Researcher: A leucine ends the chain of our target, a bacterial CENP-V/GFA domain-containing protein, and several side chains of an 80-residue minibinder gather around it.

The target sequence is MPLYEGRCHCGALTLSYTTASEPGAIQPRACDCSYCTRQGAMYVSDPAGSLSLAGEPRIYRQGEERAEFLSCGRCGVLLAVVHQQRGAVNVRCLERFAEFGSPVAVSPQQLSADEKVARWLANWTPLL

The starting binder is GVEDYFKEPEDQRKVYALMDFIEYFLKNEGKFSKKEMYAQFKEFERLVIELEATGAQITYLQAEYPEFFERRRRFMLYGN

In silico complex, binder last:
């Protein structure tokens, strides 16, 4: 299963992401909420893969405060969003981002809190 | 059990090895230095990648050993 490495700008927060998808088949999801649009964040995830993070993140919670946004504590760059044992990667932090497919727009903010959790459980990556 | 969830003998063997790894770690948790802890958690990551190479998923182990994954995450992110 292909391994994709990522890091923040300063290198203090890093991640490793595995997915069966080849780079050209990876379609980042461009979330339309105000936080994600201000970040320029787009996400990838794979429920069949794994996501590992290392470093010292700062945590931000919004909305129903169930999802946790992990940014580098030094440089502030957003790497991932997590809930319990699952997460999604901010694709802008992946070394091979330029090789990925075209983004698709998504609007998870239209979902109820319970529907968001169900979506995360179905689509997000097992967090190591 | 394991054999209900993983049908291929090679996948079963890898999962049992990961379970042995986790159980050894949990039994000996207080005996590791921070350097040893980091090495253990990086080795676990490598073993997970090997399991995933055949299409098998880590979610069974997350369900069986949630305290291990939480411990790993706390250490790798906060040094605790």
């Amino acid at each position: 299963m292909p391994l994709y490495e990522g890091r923040c700008h300063c290198g203090a927060l890093t991640l490793s992401y595995t997915t069966a998808s080849e780079p050209g088949a990876i379609q980042p999801r461009a979330c339309d909420c105000s936080y994600c649009t201000r970040q320029g964040a787009m996400y990838v995830s794979d429920p069949a893969g794994s996501l590992s993070l290392a470093g010292e993140p700062r945590i931000y919670r919004q909305g129903e405060e169930r999802a946790e946004f992990l940014s580098c504590g030094r440089c502030g760059v957003l790497l991932a969003v997590v809930h319990q044992q699952r997460g999604a990667v901010n694709v802008r932090c992946l070394e091979r981002f330029a090789e990925f497919g075209s983004p698709v727009a998504v609007s998870p903010q239209q979902l109820s809190a319970d529907e968001k959790v169900a979506r995360w459980l179905a689509n997000w990556t097992p967090l190591l | 059990g394991v054999e209900d969830y993983f049908k291929e003998p090679e996948d079963q063997r890898k999962v049992y090895a990961l379970m042995d790894f986790i159980e050894y770690f949990l039994k000996n948790e207080g005996k590791f230095s921070k350097k040893e802890m980091y090495a253990q958690f990086k080795e676990f990551e490598r073993l997970v990648i090997e399991l995933e190479a055949t299409g098998a998923q880590i979610t069974y182990l997350q369900a069986e050993y949630p305290e291990f994954f939480e411990r790993r995450r706390r250490f790798m992110l906060y040094g605790n």

Modeller: That is target Leu128. All structures and binding changes here are computed by a model that rates predicted interfaces, not measured. Each variant mutates the reference, meaning the best binder so far.

Researcher: What does Arg72Trp do in helix 4?

Modeller: The predicted effect is strongly negative. Arg72 hydrogen-bonds to target Ser52 and rests against Leu128, whereas the variant has no reliable binding position. A rigid indole probably cannot serve both roles.

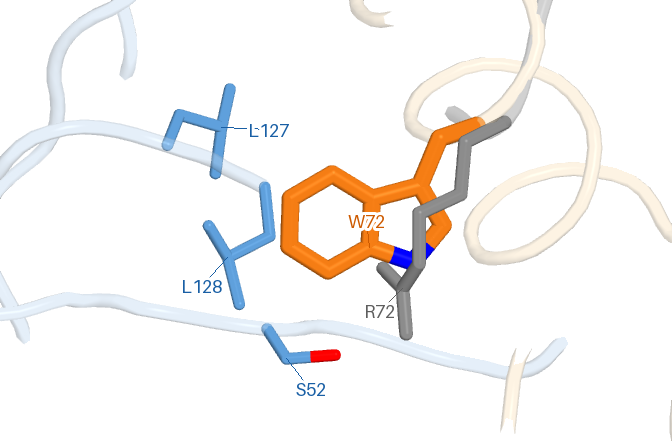
Arg72Trp overlaid on the reference pose, with the old side chain gray, the new one orange, and target Ser52, Leu127 and Leu128 blue. Here and below, any dashes link polar atoms that lie close in one sampled model; only those that persist from model to model count as bonds in the text.

Researcher: And Phe69Trp, Arg72Ala and Arg73Ile in that helix?

Modeller: They are predicted to diminish binding sharply. The original residues cover target Leu127 and Leu128 and bond to Ser52. Docking becomes uncertain, perhaps partly because alanine cannot make that bond.

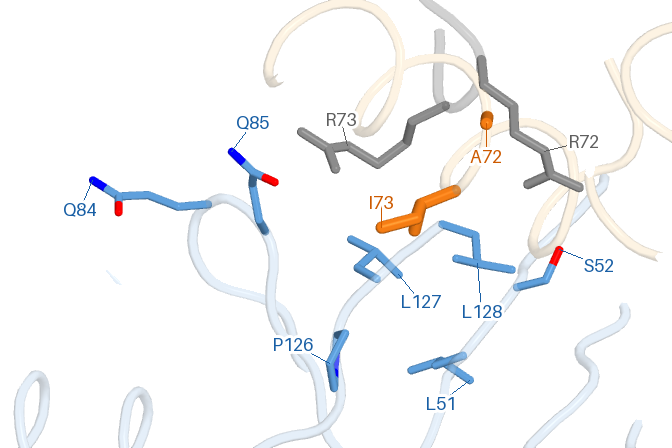
Arg73Ile and Arg72Ala overlaid on the reference pose, beside target Ser52, Leu127 and Leu128.

Researcher: What about Val48Thr in helix 2?

Modeller: It is far superior by the score and becomes the reference. Threonine, similar in shape to valine, still touches target Leu128. Elsewhere, binder Glu45 settles against target Ser52, binder Ile58 meets target Ser50, and binder Gly55 forms a backbone hydrogen bond with target Ala48. Binder Glu52 loosens from target Met1, Thr18 and Gly49. The gain may come from this reseating.

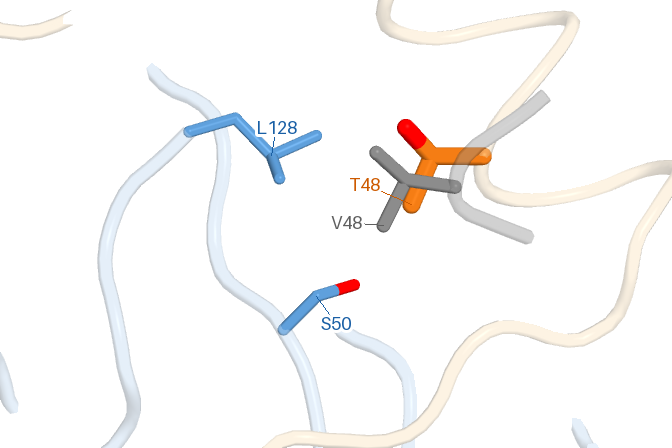
Val48Thr beside target Ser50 and Leu128.

Researcher: How do Ile49Glu, Glu52Leu and Leu77Lys fare?

Modeller: Their predicted effect is very negative. Ile49 lies against target Leu3, Leu77 against target Leu53, Ala54 and Pro57, and loop residue Glu52 grazes target Met1. No convincing complex emerges, plausibly because charges now face nonpolar patches.

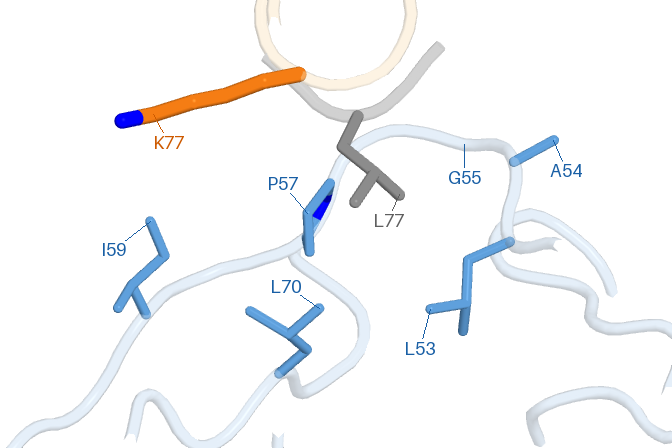
Leu77Lys overlaid on the reference pose, near target Leu53, Ala54 and Pro57.

Researcher: And Glu45Tyr, Thr48Tyr and Gly55Leu?

Modeller: That variant is far inferior by the score. In the reference, Glu45 bonds to target Ser16 and Ser52, Thr48 touches target Leu128, and Gly55 pairs with target Ala48. The variant cannot be placed reliably, suggesting too little room for larger side chains.

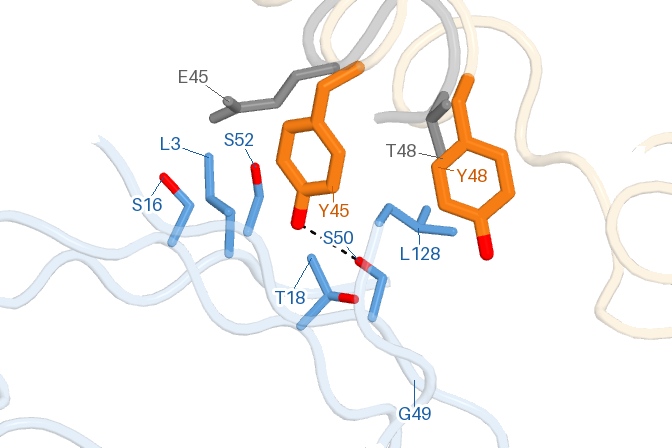
Glu45Tyr and Thr48Tyr near target Ser16, Ser52 and Leu128.

Researcher: What follows from Ile58Trp, Gln62His and Glu70Asp?

Modeller: They are predicted to diminish binding greatly. In helix 3, Ile58 fits against target Ser50, Pro126 and Leu128, while Gln62 bonds to the backbone of target Gln85 and Leu127. Glu70 has no lasting contact. The binding mode becomes unclear; tryptophan may be too bulky, or histidine may miss those bonds.

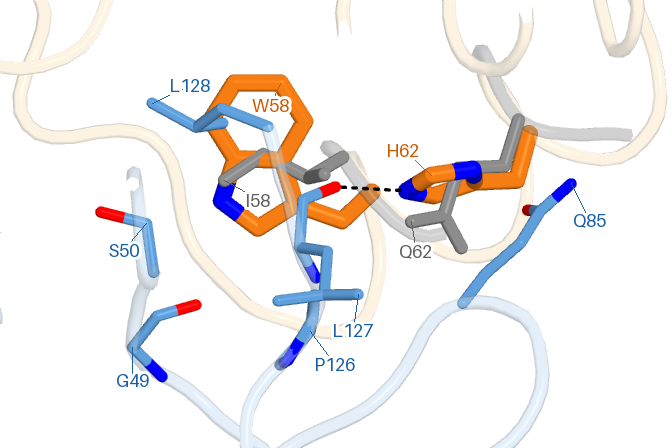
Ile58Trp and Gln62His beside target Gln85, Pro126 and Leu128.

Researcher: What of Gln62Phe, Arg73Lys and Met76Ala?

Modeller: The predicted effect is heavily negative, with no dependable pose. Reference Arg73 forms a salt bridge with target Glu68 and bonds to the backbone of target Gln84, while Met76 pairs backbones with target Gly55. Lysine keeps the charge and alanine the backbone, but phenylalanine cannot reproduce Gln62's hydrogen bonds, one possible cause.

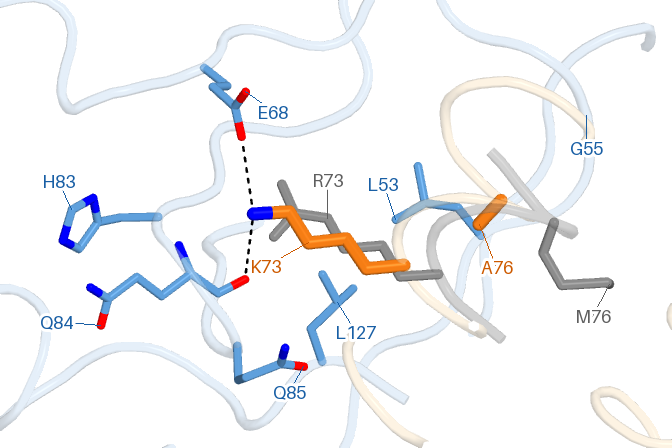
Arg73Lys and Met76Ala near target Gly55, Glu68 and Gln84.

Researcher: And Arg72Glu alone?

Modeller: By the score, it is far inferior. Arg72 bonds to target Ser52 and the backbone of Leu128, and with glutamate the binder finds no clear placement. As with tryptophan, the likely loss is a long, flexible hydrogen-bond donor.

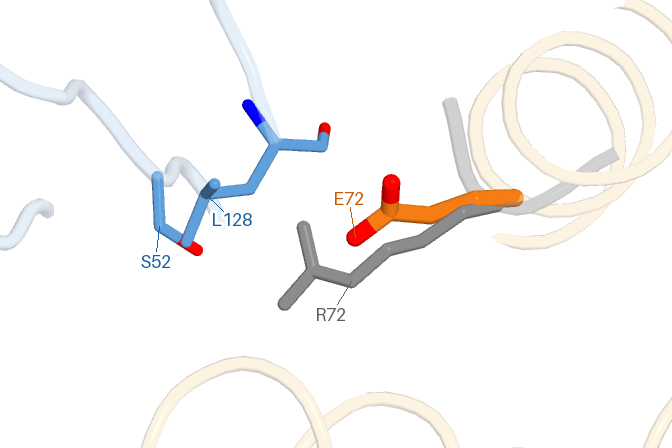
Arg72Glu overlaid on the reference pose, beside target Ser52 and Leu128.

Researcher: How about Gln62Met, Phe69Leu and Arg73Met?

Modeller: Together they are predicted to diminish binding severely, leaving the pose unresolved. Methionines cannot replace the polar links to target Glu68, Gln84, Gln85 and Leu127, and leucine may cover target Leu128 less well than Phe69.

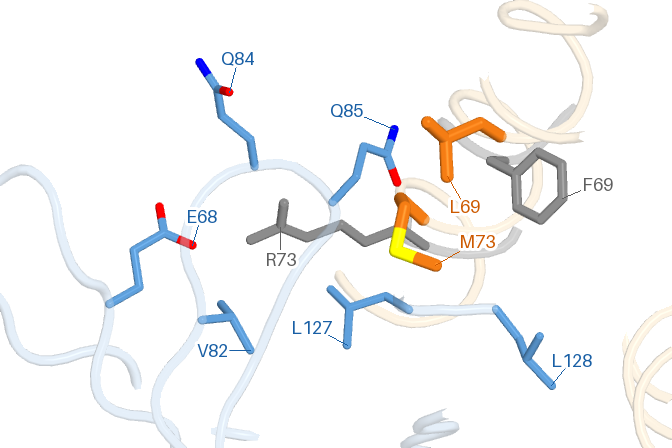
Arg73Met and Phe69Leu overlaid on the reference pose, near target Glu68, Gln84 and Leu128.

Researcher: And Gly55Tyr, Gln62Val and Phe69Tyr?

Modeller: Their predicted effect is strongly negative, and no trustworthy complex results. Tyrosine at 55 may obstruct the approach to target Ala48, valine lacks Gln62's bonding amide, and Tyr69 would add a hydroxyl near target Leu128. Their contributions cannot be separated.

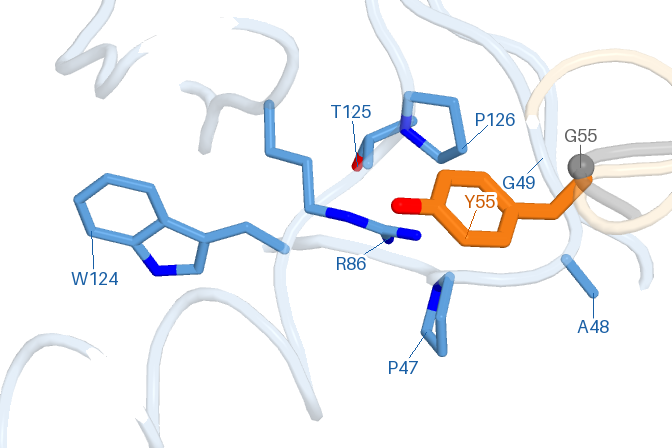
Gly55Tyr overlaid on the reference pose, near target Pro47, Ala48 and Gly49.

Researcher: What do Glu29Gln, Thr48Val and Gln57Met do?

Modeller: They are predicted to boost binding, and all enter the reference. Restored Val48 touches target Leu128 as threonine does, while positions 29 and 57 lack steady contacts before and after. The contacts do not explain the gain, but threonine is evidently not required here.

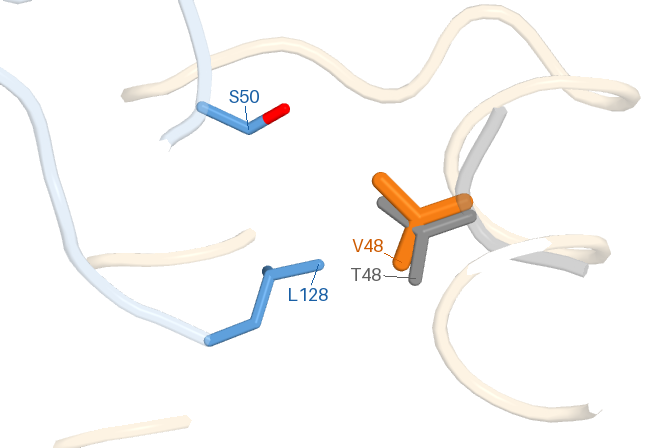
Thr48Val beside target Ser50 and Leu128.

Researcher: And Gly30Asp, Lys35Glu and Glu52Gly?

Modeller: The predicted effect is about neutral, so the reference stays. Positions 30 and 35 do not engage the target. Glu52's hydrogen bond to the backbone of target Met1 gives way to a faint touch, suggesting that bond matters little.

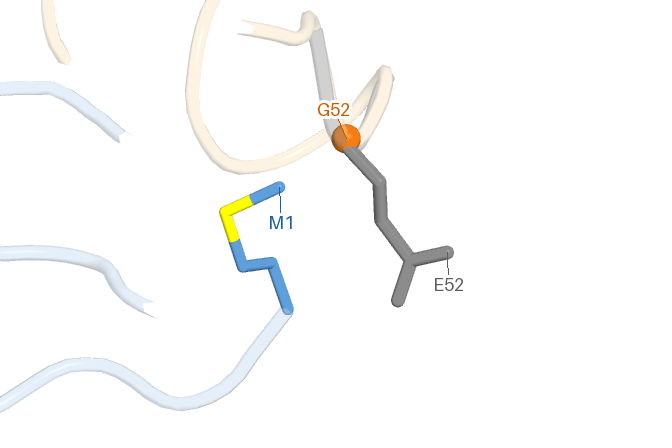
Glu52Gly beside target Met1.

Researcher: What about Thr59Gln, Arg73Asn and Leu77Thr?

Modeller: This variant is much inferior by the score. Gln59 keeps the bond to target Arg86 and adds packing there and on Pro126, but Asn73 loses target Gln84. Thr77 retains target Pro57 and gains a backbone bond to Glu56, yet leaves Leu53 and Ala54. Binder Arg72 also loses its bond to target Ser52. Shorter side chains probably loosen helix 4's hold.

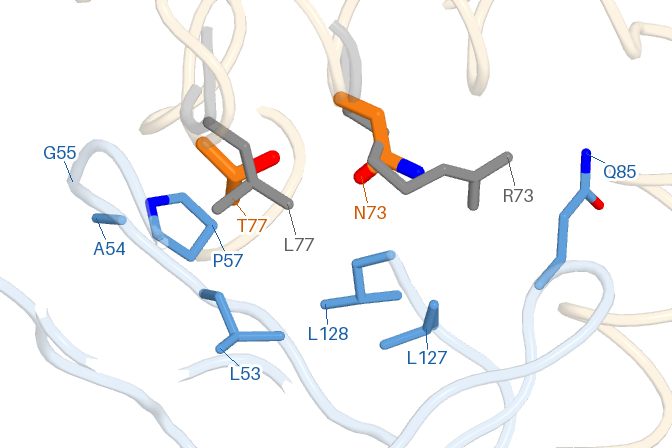
Leu77Thr and Arg73Asn near target Leu53, Ala54, Pro57 and Gln85.

Researcher: And Phe44Leu, Glu52Arg and Leu77Ser?

Modeller: These are predicted to diminish binding steeply, with docking left uncertain. Phe44 only brushes target Leu128, and Glu52's bond to target Met1 seems dispensable. That points, without proof, to small, polar serine leaving target Leu53, Ala54 and Pro57 uncovered.

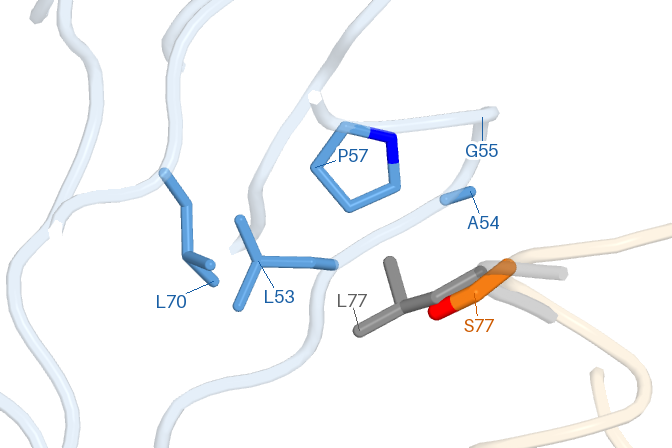
Leu77Ser near target Leu53, Ala54 and Pro57.

Researcher: How do Ile49Leu, Ile58Pro and Phe69Leu compare?

Modeller: They are far inferior by the score. The leucines keep their contacts with target Leu3 and Leu128, but Pro58 holds only target Pro126, losing Ser50 and Leu128. Bonds to target Met1, Ala48 and Arg86 vanish, though contacts with its Leu127 and Glu68 appear. Proline may distort helix 3.

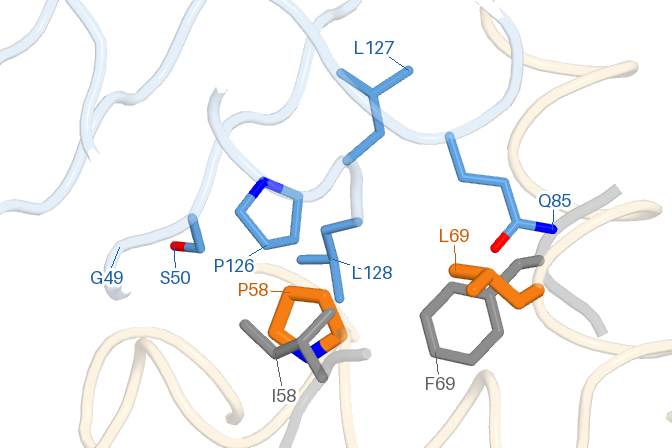
Ile58Pro and Phe69Leu beside target Ser50, Pro126 and Leu128.

Researcher: What does Ala17Ile do in helix 1?

Modeller: Predicted binding is essentially unchanged, and the reference stands. Neither residue makes lasting contact with the target.

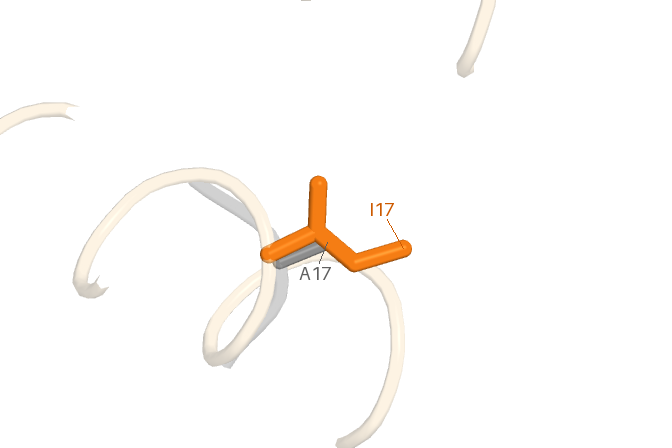
Ala17Ile, with no target residue close enough to draw.

Researcher: And Gln62Arg?

Modeller: The predicted effect is negative. Arginine still touches target Gln85 and bonds to Leu127's backbone, but misses Gln85's backbone. Binder Thr59 also loses its bond to target Arg86, and binder Leu77 leaves target Ala54. Glutamine's amide, both donor and acceptor, seems better suited to bridging these backbones.

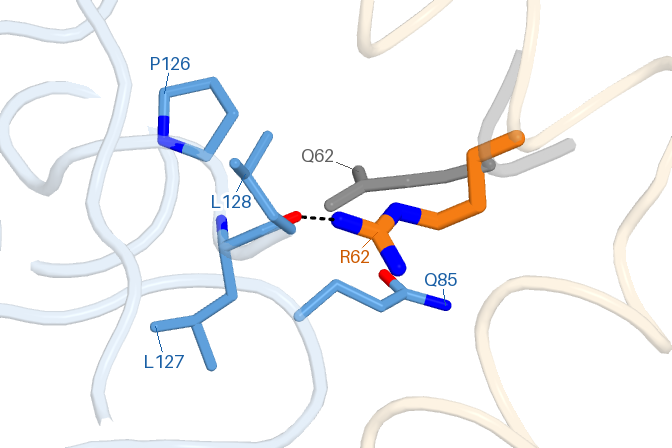
Gln62Arg beside target Gln85 and Leu127.

Researcher: What about Leu26Glu, Gln29Lys and Glu52Gly?

Modeller: The variant is roughly level by the score and is not kept. Positions 26 and 29 stay off the interface, and glycine again gives up the bond to target Met1 at no evident cost.

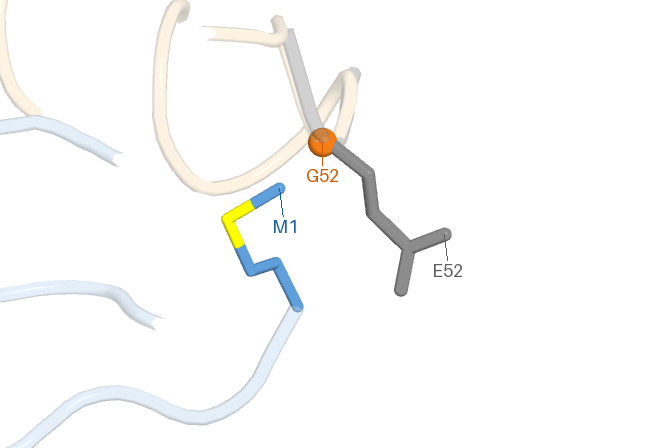
Glu52Gly near target Met1.

Researcher: And Glu36Gln, Glu52Gly and Tyr78Phe?

Modeller: They are predicted to boost binding and are carried forward. Position 36 has no steady contact, and Gly52 merely grazes target Met1. Where Tyr78 touches target Ile59, Phe78 also reaches target Pro57, although binder Arg72 loses its bond to target Leu128's backbone. Dropping the hydroxyl may suit this nonpolar patch, but no variant isolates it.

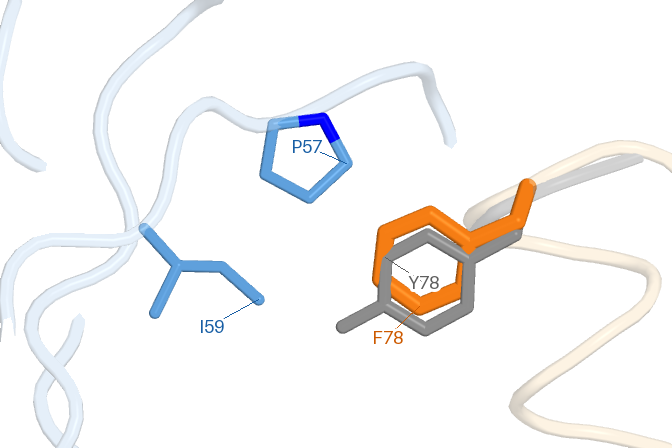
Tyr78Phe beside target Pro57 and Ile59.

Researcher: Which design is best overall?

Modeller: That one, with a confidently predicted interface. It is far superior to the start by the score and carries Glu29Gln, Glu36Gln, Glu52Gly, Gln57Met and Tyr78Phe.

Its sequence is GVEDYFKEPEDQRKVYALMDFIEYFLKNQGKFSKKQMYAQFKEFERLVIELGATGAMITYLQAEYPEFFERRRRFMLFGN

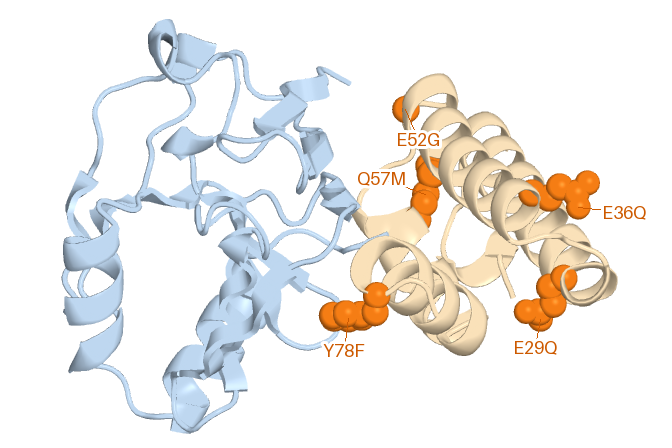
The final complex, with the target pale blue, the binder pale orange and side chains that differ from the start as orange spheres.

Researcher: So what does this target want from a binder?

Modeller: The predictions favor nonpolar binder residues Val48, Ile58 and Phe69 around target Leu128, with threonine also acceptable at 48. They favor Ile49 against target Leu3, and Leu77 and Phe78 over the target patch of Leu53, Ala54, Pro57 and Ile59.

The preferred polar contacts are Glu45 and Arg72 to target Ser52, Thr59 to target Arg86, Arg73 to target Gln85, and Gln62 to the backbone of target Gln85 and Leu127. Binder Gly55 and Met76 add backbone bonds, while position 52 needs no side chain.

The predictions argue against replacing binder Arg72 or Gln62. Less directly, since those mutations come in groups, they disfavor bulk at 45, 48, 55 and 58, proline at 58, and polar or charged residues at 49 and 77.